# Binder replacements against a Pseudoalteromonas H-NS family protein

The target is an H-NS family nucleoid-associated regulatory protein from Pseudoalteromonas.

Target sequence: MPAKEKKIQVEDFKKEFTSALKRIRSMRKHLKGESLDSLVEMRDKFELLINERKEAEIAEAKALEDKKANIAMLRELMEEQGLTDSDLINPELVPGMKAKSPKYLYVDKDARKHRWNGKGIKPKIYKKLIESGVNIDKSCMARDVEPRLLAGTPPHPDL

Starting minibinder sequence: SSLNPAVSANIIMNVLRDMRETGLDEVMLPFEFNGVDIEALGERERDIVTILMVADDGSRREFTLRV

A model of the two together, with the target as the first chain:
Amino acid sequence: MPAKEKKIQVEDFKKEFTSALKRIRSMRKHLKGESLDSLVEMRDKFELLINERKEAEIAEAKALEDKKANIAMLRELMEEQGLTDSDLINPELVPGMKAKSPKYLYVDKDARKHRWNGKGIKPKIYKKLIESGVNIDKSCMARDVEPRLLAGTPPHPDL
Amino acid sequence: SSLNPAVSANIIMNVLRDMRETGLDEVMLPFEFNGVDIEALGERERDIVTILMVADDGSRREFTLRV
């Protein structure tokens, strides 16, 4: 059976199974041969699923409320400081805040600039460069690449 | 912590602007706040942007935004 046809058959079974469980008449028909103990076990398993769903819904609701609170706090701060969205881009409007020069700068073939401080979180592009054998300490030091860009010369002459 | 609301807001807006200007779905921007180094990694998947901030003082924050 092709994987696409098998997937469709599974989806049809899911709909029939669920529909039967929503109708007491269907439950009576299909569960007629089950022992009392078996029915109790089915009830207990349904209770487990219900509790798992309740816990998931509580977690989702909390995550949503946390997100709303974070957004509201950011907006309140902007209003208190008389800041607009464009004002927050300017580091001079957040005392003690400075943009940093990155350790690495890679300019791809579409002239897009990929920055990395060289520690902590490694961007996927740098992971790929290293895996392909590029020595980023030789080829991608921002202090070497930036002057080349300003001079209009190739940013990565050894690549 | 170094990732107070004002610092976080500034970083979020800079990440979003850089993504828009570069067209990249992954950007990393370095910052410093009062001598503490902060790295911000922005990742976009369709209309969801996740911004992870990691400071050298051990602070971490993650924001998820719909754009």
């Amino acid at each position: 059976m092709p994987a696409k046809e098998k997937k469709i058959q599974v989806e049809d079974f899911k709909k029939e199974f669920t529909s039967a469980l929503k109708r007491i008449r269907s439950m009576r028909k299909h569960l007629k041969g089950e022992s009392l103990d078996s029915l109790v076990e089915m009830r207990d398993k349904f209770e487990l699923l219900i509790n798992e769903r309740k816990e998931a819904e509580i977690a989702e609701a909390k995550a949503l409320e946390d997100k709303k609170a974070n957004i509201a706090m950011l907006r309140e701060l902007m209003e208190e400081q008389g800041l607009t969205d464009s004002d927050l881009i300017n580091p001079e409007l957040v005392p003690g805040m400075k943009a940093k020069s990155p350790k690495y700068l890679y300019v791809d073939k579409d002239a897009r600039k990929h920055r990395w401080n060289g520690k902590g979180i490694k961007p996927k592009i740098y992971k790929k460069l290293i895996e392909s054998g590029v020595n980023i300490d030789k080829s991608c030091m921002a202090r070497d690449v930036e002057p080349r860009l300003l001079a209009g010369t190739p940013p990565h002459p050894d690549l | 912590s170094s990732l107070n609301p004002a610092v976080s807001a500034n970083i979020i807006m800079n990440v979003l602007r850089d993504m828009r200007e570069t067209g990249l779905d992954e950007v990393m921007l370095p910052f410093e706040f009062n001598g503490v180094d902060i790295e911000a990694l922005g990742e976009r998947e369709r209309d969801i942007v996740t911004i992870l901030m990691v400071a050298d003082d051990g602070s971490r924050r993650e924001f998820t935004l719909r754009v």

All structures and binding outcomes described here come from computation, not experiment.

## L24Y

L24Y yields a binder predicted to grip the target far less firmly than the starting design, which remains the running best. The binder's loop residue Leu24 rests against target Arg112 and His114. With tyrosine there, no reliable complex emerges, possibly because the rigid ring fits poorly against those side chains.

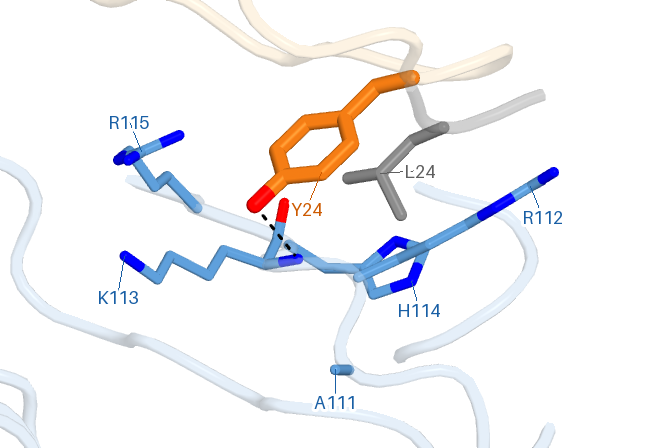
L24Y beside target Arg112, His114 and Arg115, with the old side chain gray, the new one orange and target residues blue. Here and below, any dashes link polar atoms that lie close in one sampled model; the text counts only contacts that most of the models share.

## D37Y

Relative to the running best, D37Y is predicted to strongly disfavor complex formation. Asp37, on the binder's second strand, forms salt bridges with target Lys100 and Lys119. Tyrosine removes the charge and adds bulk, either of which could explain why this candidate cannot be placed with confidence.

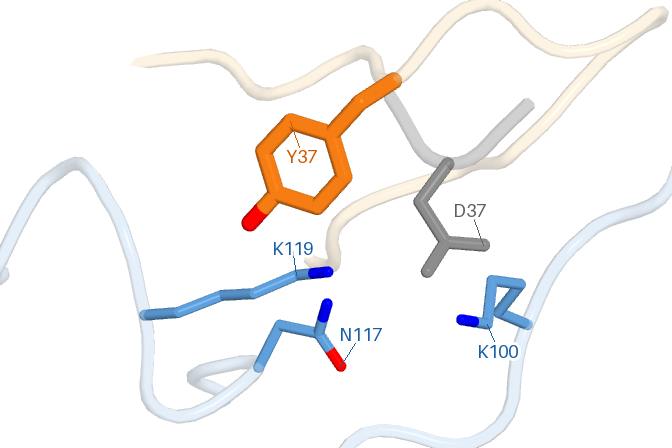
D37Y overlaid on the earlier pose, with target Lys100, Asn117 and Lys119.

## M28L and E32P

The M28L and E32P candidate may well bind far less tightly than the running best, according to the prediction. On the binder's first strand, Met28 contacts target Trp116 and Pro123, while Glu32 pairs its backbone with target Lys98. Proline lacks an amide hydrogen and could disrupt that pairing, but the complex is uncertain and neither replacement is tested alone.

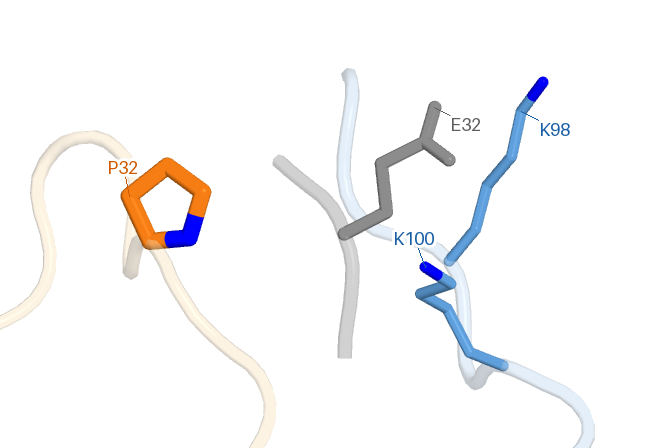
E32P overlaid on the earlier pose, with target Lys98 and Lys100.

## A6R

For A6R, the predicted call is essentially no change in binding, so the running best stays. Ala6, in the binder's first helix, only grazes target Leu77 and Val94. Arginine makes fuller contact with Val94, but binder Asp56 loses its salt bridge to target Lys119, and the effects may cancel.

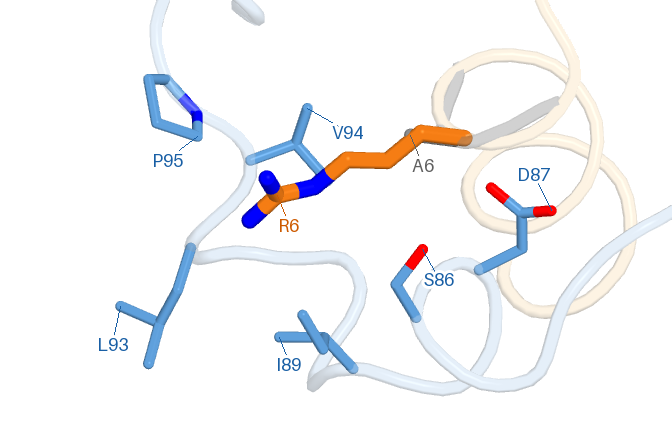
A6R near target Leu93, Val94 and Pro95, with the old binder overlaid on the new pose.

## E43L

The E43L candidate's computed affinity is far lower than that of the running best. Glu43, on the binder's second strand, only brushes target Lys124, and the leucine version has no dependable placement. So slight a contact does not explain the size of the loss.

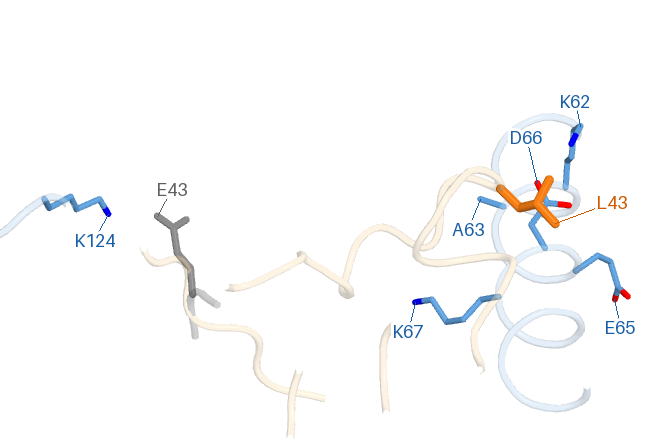
E43L overlaid on the earlier pose, with target Lys62, Asp66 and Lys124.

## L29D

L29D yields a binder expected to hold the target far less firmly than the running best. Leu29, on the binder's first strand, has only marginal contact with target Arg115. The candidate's binding geometry is unresolved; aspartate, a charged residue and poor strand former, may unsettle the strand itself.

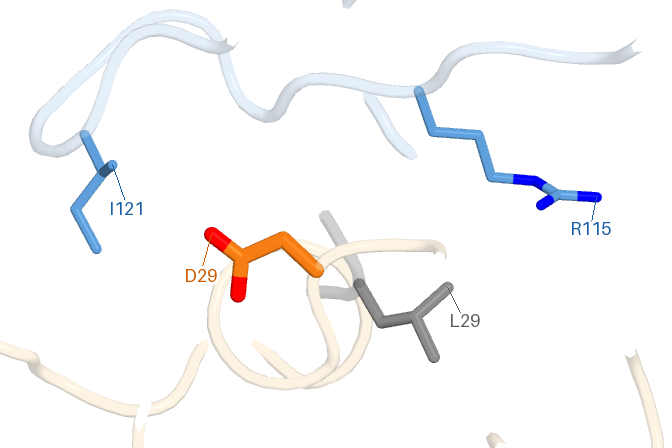
L29D overlaid on the earlier pose, with target Arg115 and Ile121.

## E39K

Relative to the running best, E39K seems to disfavor formation of the modelled complex. Glu39, on the binder's second strand, hydrogen-bonds to target Asn117 and lies against Lys119. Reversing its charge plausibly creates repulsion, although the candidate gives no trustworthy structure to confirm this.

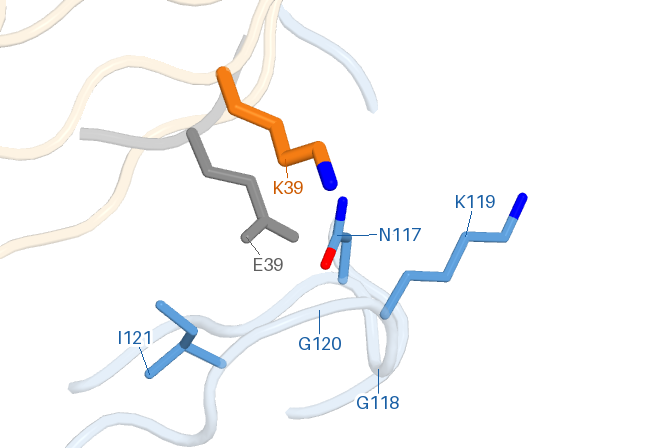
E39K with target Asn117, Lys119 and Ile121.

## F31Y and F33Y

Taken together, F31Y and F33Y are predicted to bind the target more tightly, and this candidate becomes the running best. Both sit on the binder's first strand. Tyr31 keeps the phenylalanine's contact with target Met97 and adds Ala99, while Tyr33 still covers target Gly96 and Met97.

Nearby, binder Glu32 gains packing against target Lys98, while binder Met28, Pro30 and Glu39 lose contact with target Pro123, Asn117 and Lys119, respectively. Tyrosine preserves the aromatic ring and adds a hydroxyl, which may suit a partly exposed surface. Neither replacement can be credited separately.

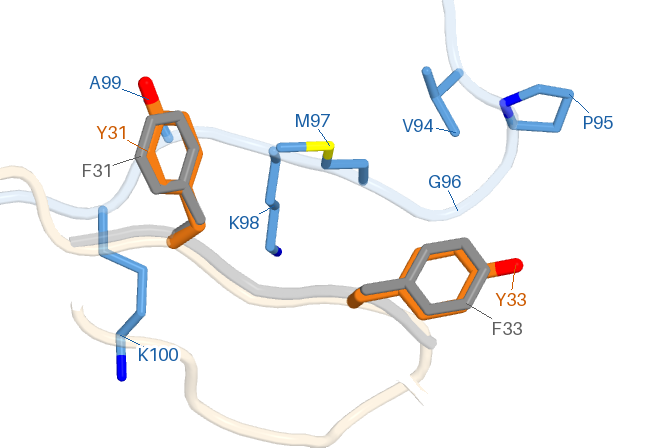
F31Y and F33Y near target Gly96, Met97 and Ala99, with the old binder overlaid on the new pose.

## L65M

The predicted call for L65M is about the same binding, and it is not kept. On the binder's fourth strand, leucine and methionine both contact target Met73, consistent with an even exchange of similarly sized nonpolar side chains.

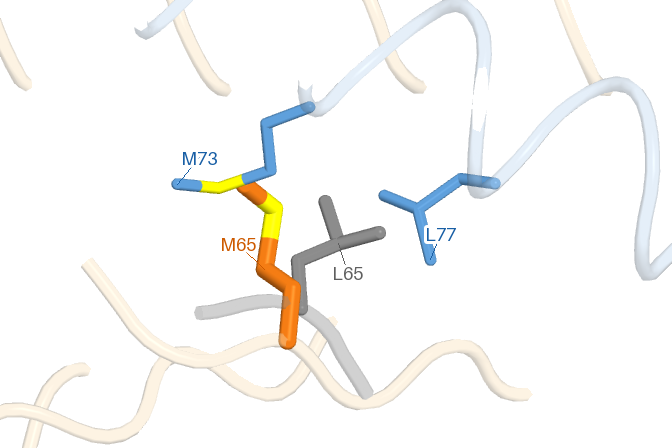
L65M near target Met73 and Leu77, with the old binder overlaid on the new pose.

## D47E

The D47E candidate's predicted affinity is far below that of the running best. The binder's loop residue Asp47 makes no consistent target contact, yet lengthening it by a methylene leaves no credible docking. The contacts offer no explanation.

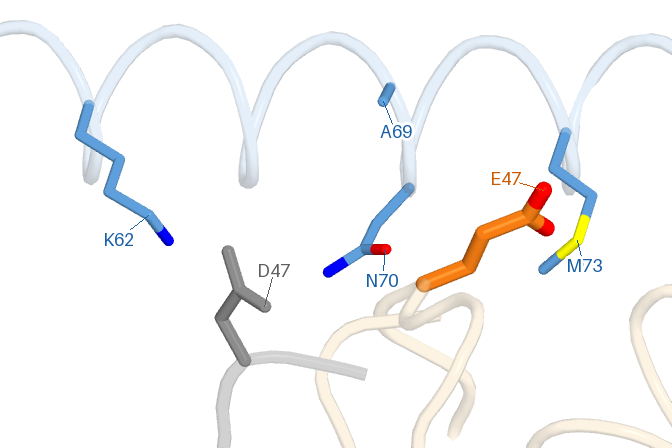
D47E overlaid on the earlier pose, with target Lys62, Asn70 and Met73.

## L16D and Y31E

L16D with Y31E yields a binder modelled as gripping far less firmly than the running best. Binder Leu16, in the first helix, has no persistent target contact, whereas Tyr31 lies against target Met97 and Ala99. No clear complex emerges. Charge could disturb the helix, the nonpolar contact or both.

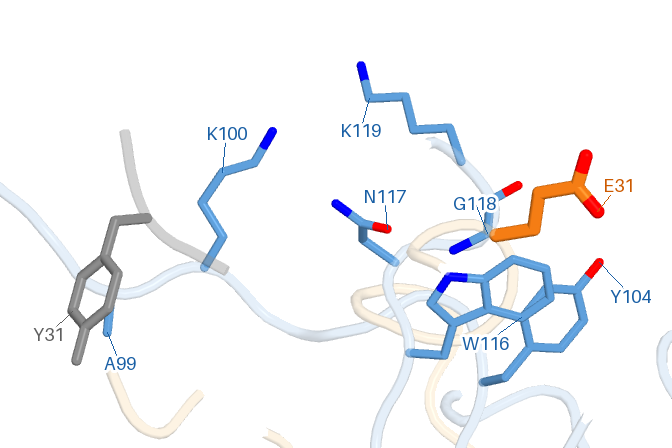
Y31E overlaid on the earlier pose, with target Ala99, Lys100 and Trp116.

## G23L

Relative to the running best, G23L is expected to strongly disfavor complex formation. The binder's loop residue Gly23 scarcely reaches target Arg112, and the leucine candidate cannot be positioned reliably. Glycine may permit a backbone turn that leucine cannot easily adopt.

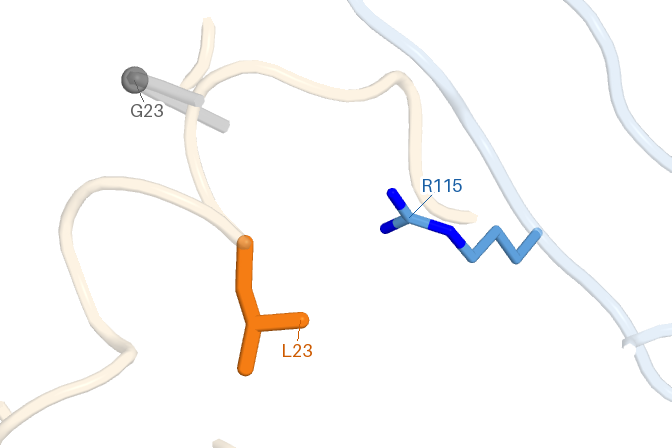
G23L overlaid on the earlier pose, with target Arg115.

## M28Y

Taken alone, M28Y may well bind more tightly than the running best, and on that prediction it is carried forward. On the binder's first strand, Met28 contacts target Arg115 and Trp116; tyrosine keeps both and also reaches Asn117 and Pro123. Binder Glu26 gains a hydrogen bond to the backbone of target Ile125.

The broad ring probably covers this patch more fully than methionine. Binder Asp37 and Asp56 lose their salt bridges to target Lys119, suggesting that those pairings are dispensable.

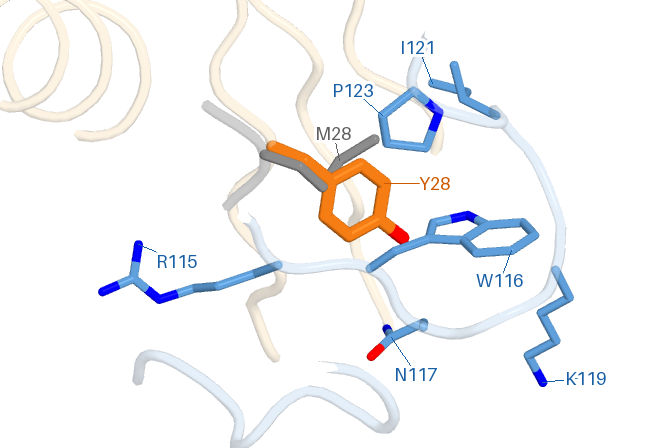
M28Y with target Arg115, Trp116, Asn117 and Pro123.

## E26A and F63L

For E26A with F63L, the predicted call is sharply reduced binding. Glu26, on the binder's first strand, hydrogen-bonds to the backbone of target Lys124 and Ile125, which alanine's side chain cannot do. Phe63, on the binder's fourth strand, contacts target Leu77. Either replacement could be responsible, and the candidate's placement is uncertain.

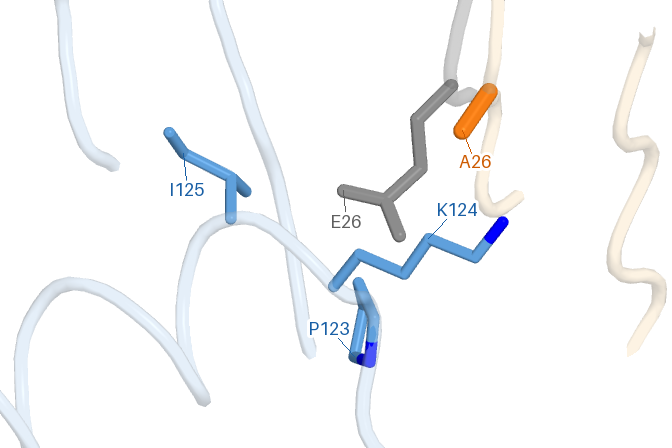
E26A with target Pro123, Lys124 and Ile125.

## Y31E and Y33E

With Y31E and Y33E, computed affinity is far lower than that of the running best. Both binder rings lie against target Met97, and the glutamate version finds no convincing bound arrangement. Carboxylates are probably poor partners for methionine, even with target lysines nearby.

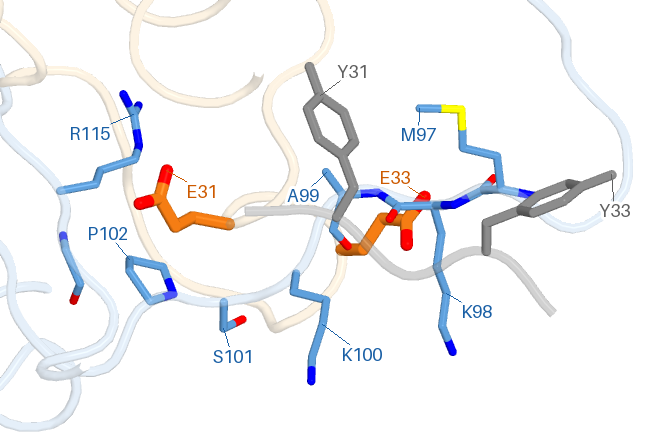
Y31E and Y33E overlaid on the earlier pose, with target Met97, Lys98 and Ala99.

## P5Q

P5Q yields a binder predicted to grip less firmly than the running best. Pro5, in the binder's first helix, contacts target Gln81 and Leu83; glutamine meets Leu77 instead, and the binder shifts.

The helix gains contacts with target Leu74, Met78 and Gln81. However, binder Asn10 and Pro30 separate from target Val94 and Pro102, and binder Glu26 loses its hydrogen bond to target Ile125. These losses apparently outweigh the gains.

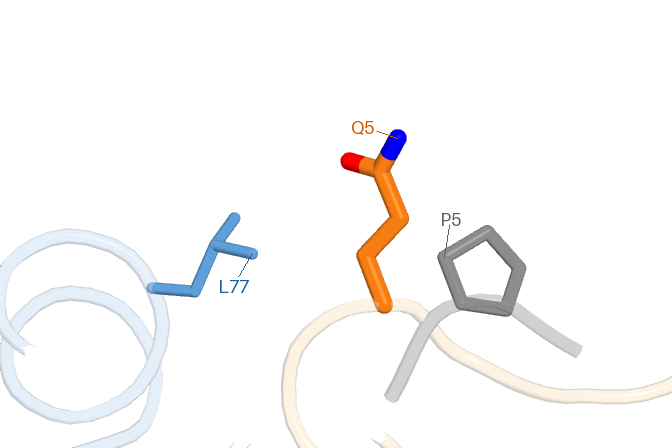
P5Q near target Leu77, with the old binder overlaid on the new pose.

## E32W and F63M

Relative to the running best, E32W with F63M is predicted to disfavor complex formation. Binder Trp32 keeps the backbone hydrogen bond to target Lys98 but loses glutamate's salt bridge and packing with it. Binder Met63 retains target Leu77 and adds Gln81.

Elsewhere, binder Leu41 and Leu65 gain contacts, while Pro30 and Asp37 lose packing against target Pro102 and Lys100. The missing charge pair may contribute, but the replacements' effects cannot be separated.

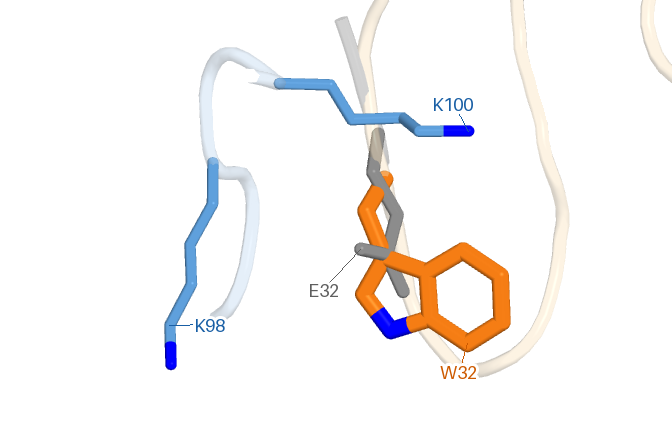
E32W with target Lys98 and Lys100.

## P30L

For P30L, the predicted call is enhanced binding, making it the running best. On the binder's first strand, Leu30 preserves proline's backbone hydrogen bond to target Lys100 and its packing against Lys100 and Pro102, and also reaches Asn117. Binder Tyr28 and Leu41 gain contact with target Pro102 and Pro123, respectively. Leucine's longer reach and better fit to a strand may both help.

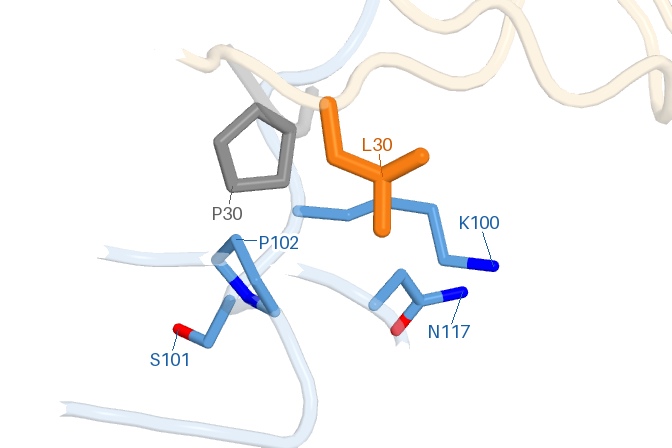
P30L with target Lys100, Pro102 and Asn117.

## The design with M28Y, P30L, F31Y and F33Y

The best design overall carries these four replacements. Its predicted binding is far better than that of the start, and its interface is modelled with confidence.

Final sequence: SSLNPAVSANIIMNVLRDMRETGLDEVYLLYEYNGVDIEALGERERDIVTILMVADDGSRREFTLRV

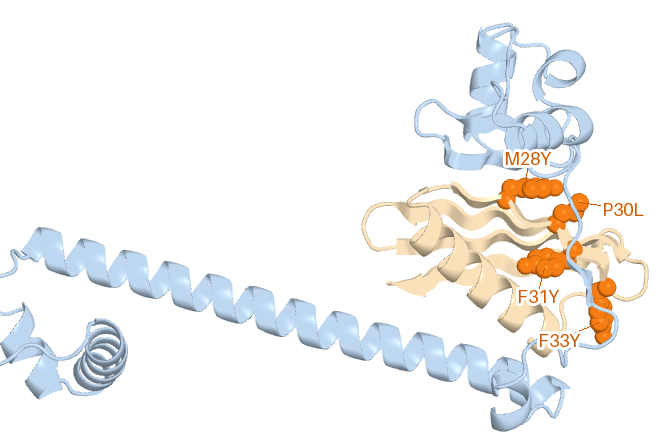
The final complex, with the target pale blue, the binder pale orange and the side chains that differ from the start as orange spheres.

## What the predictions favor

The predictions favor a binder strand whose backbone at positions 30, 32 and the adjoining loop position 34 pairs with target Lys100, Lys98 and Gly96. Along it, they prefer large, uncharged side chains: tyrosine at 28 against target Trp116 and Pro123, leucine at 30 against Pro102 and Asn117, and tyrosines at 31 and 33, introduced only together, over Met97.

Around this strand, the favored design retains nonpolar binder residues: Val7 and Ile11 on target Met97, Leu24 on target Arg112 and His114, and Leu41, Leu52 and Val54 on target Ile121. It also keeps acidic ones, with binder Asp37 pairing with target Lys100, and binder Glu26 and Glu39 hydrogen-bonding to the target backbone.

The predictions argue against tyrosine at binder positions 24 or 37, lysine at 39, glutamine at 5 and glutamates at 31 and 33 together. Replacing Glu26, Glu32 or Phe63 is also suspect, though tested only in pairs. Binder Gly23, Leu29, Glu43 and Asp47 are best retained: despite little or no target contact, the replacement tried at each sharply lowers predicted binding.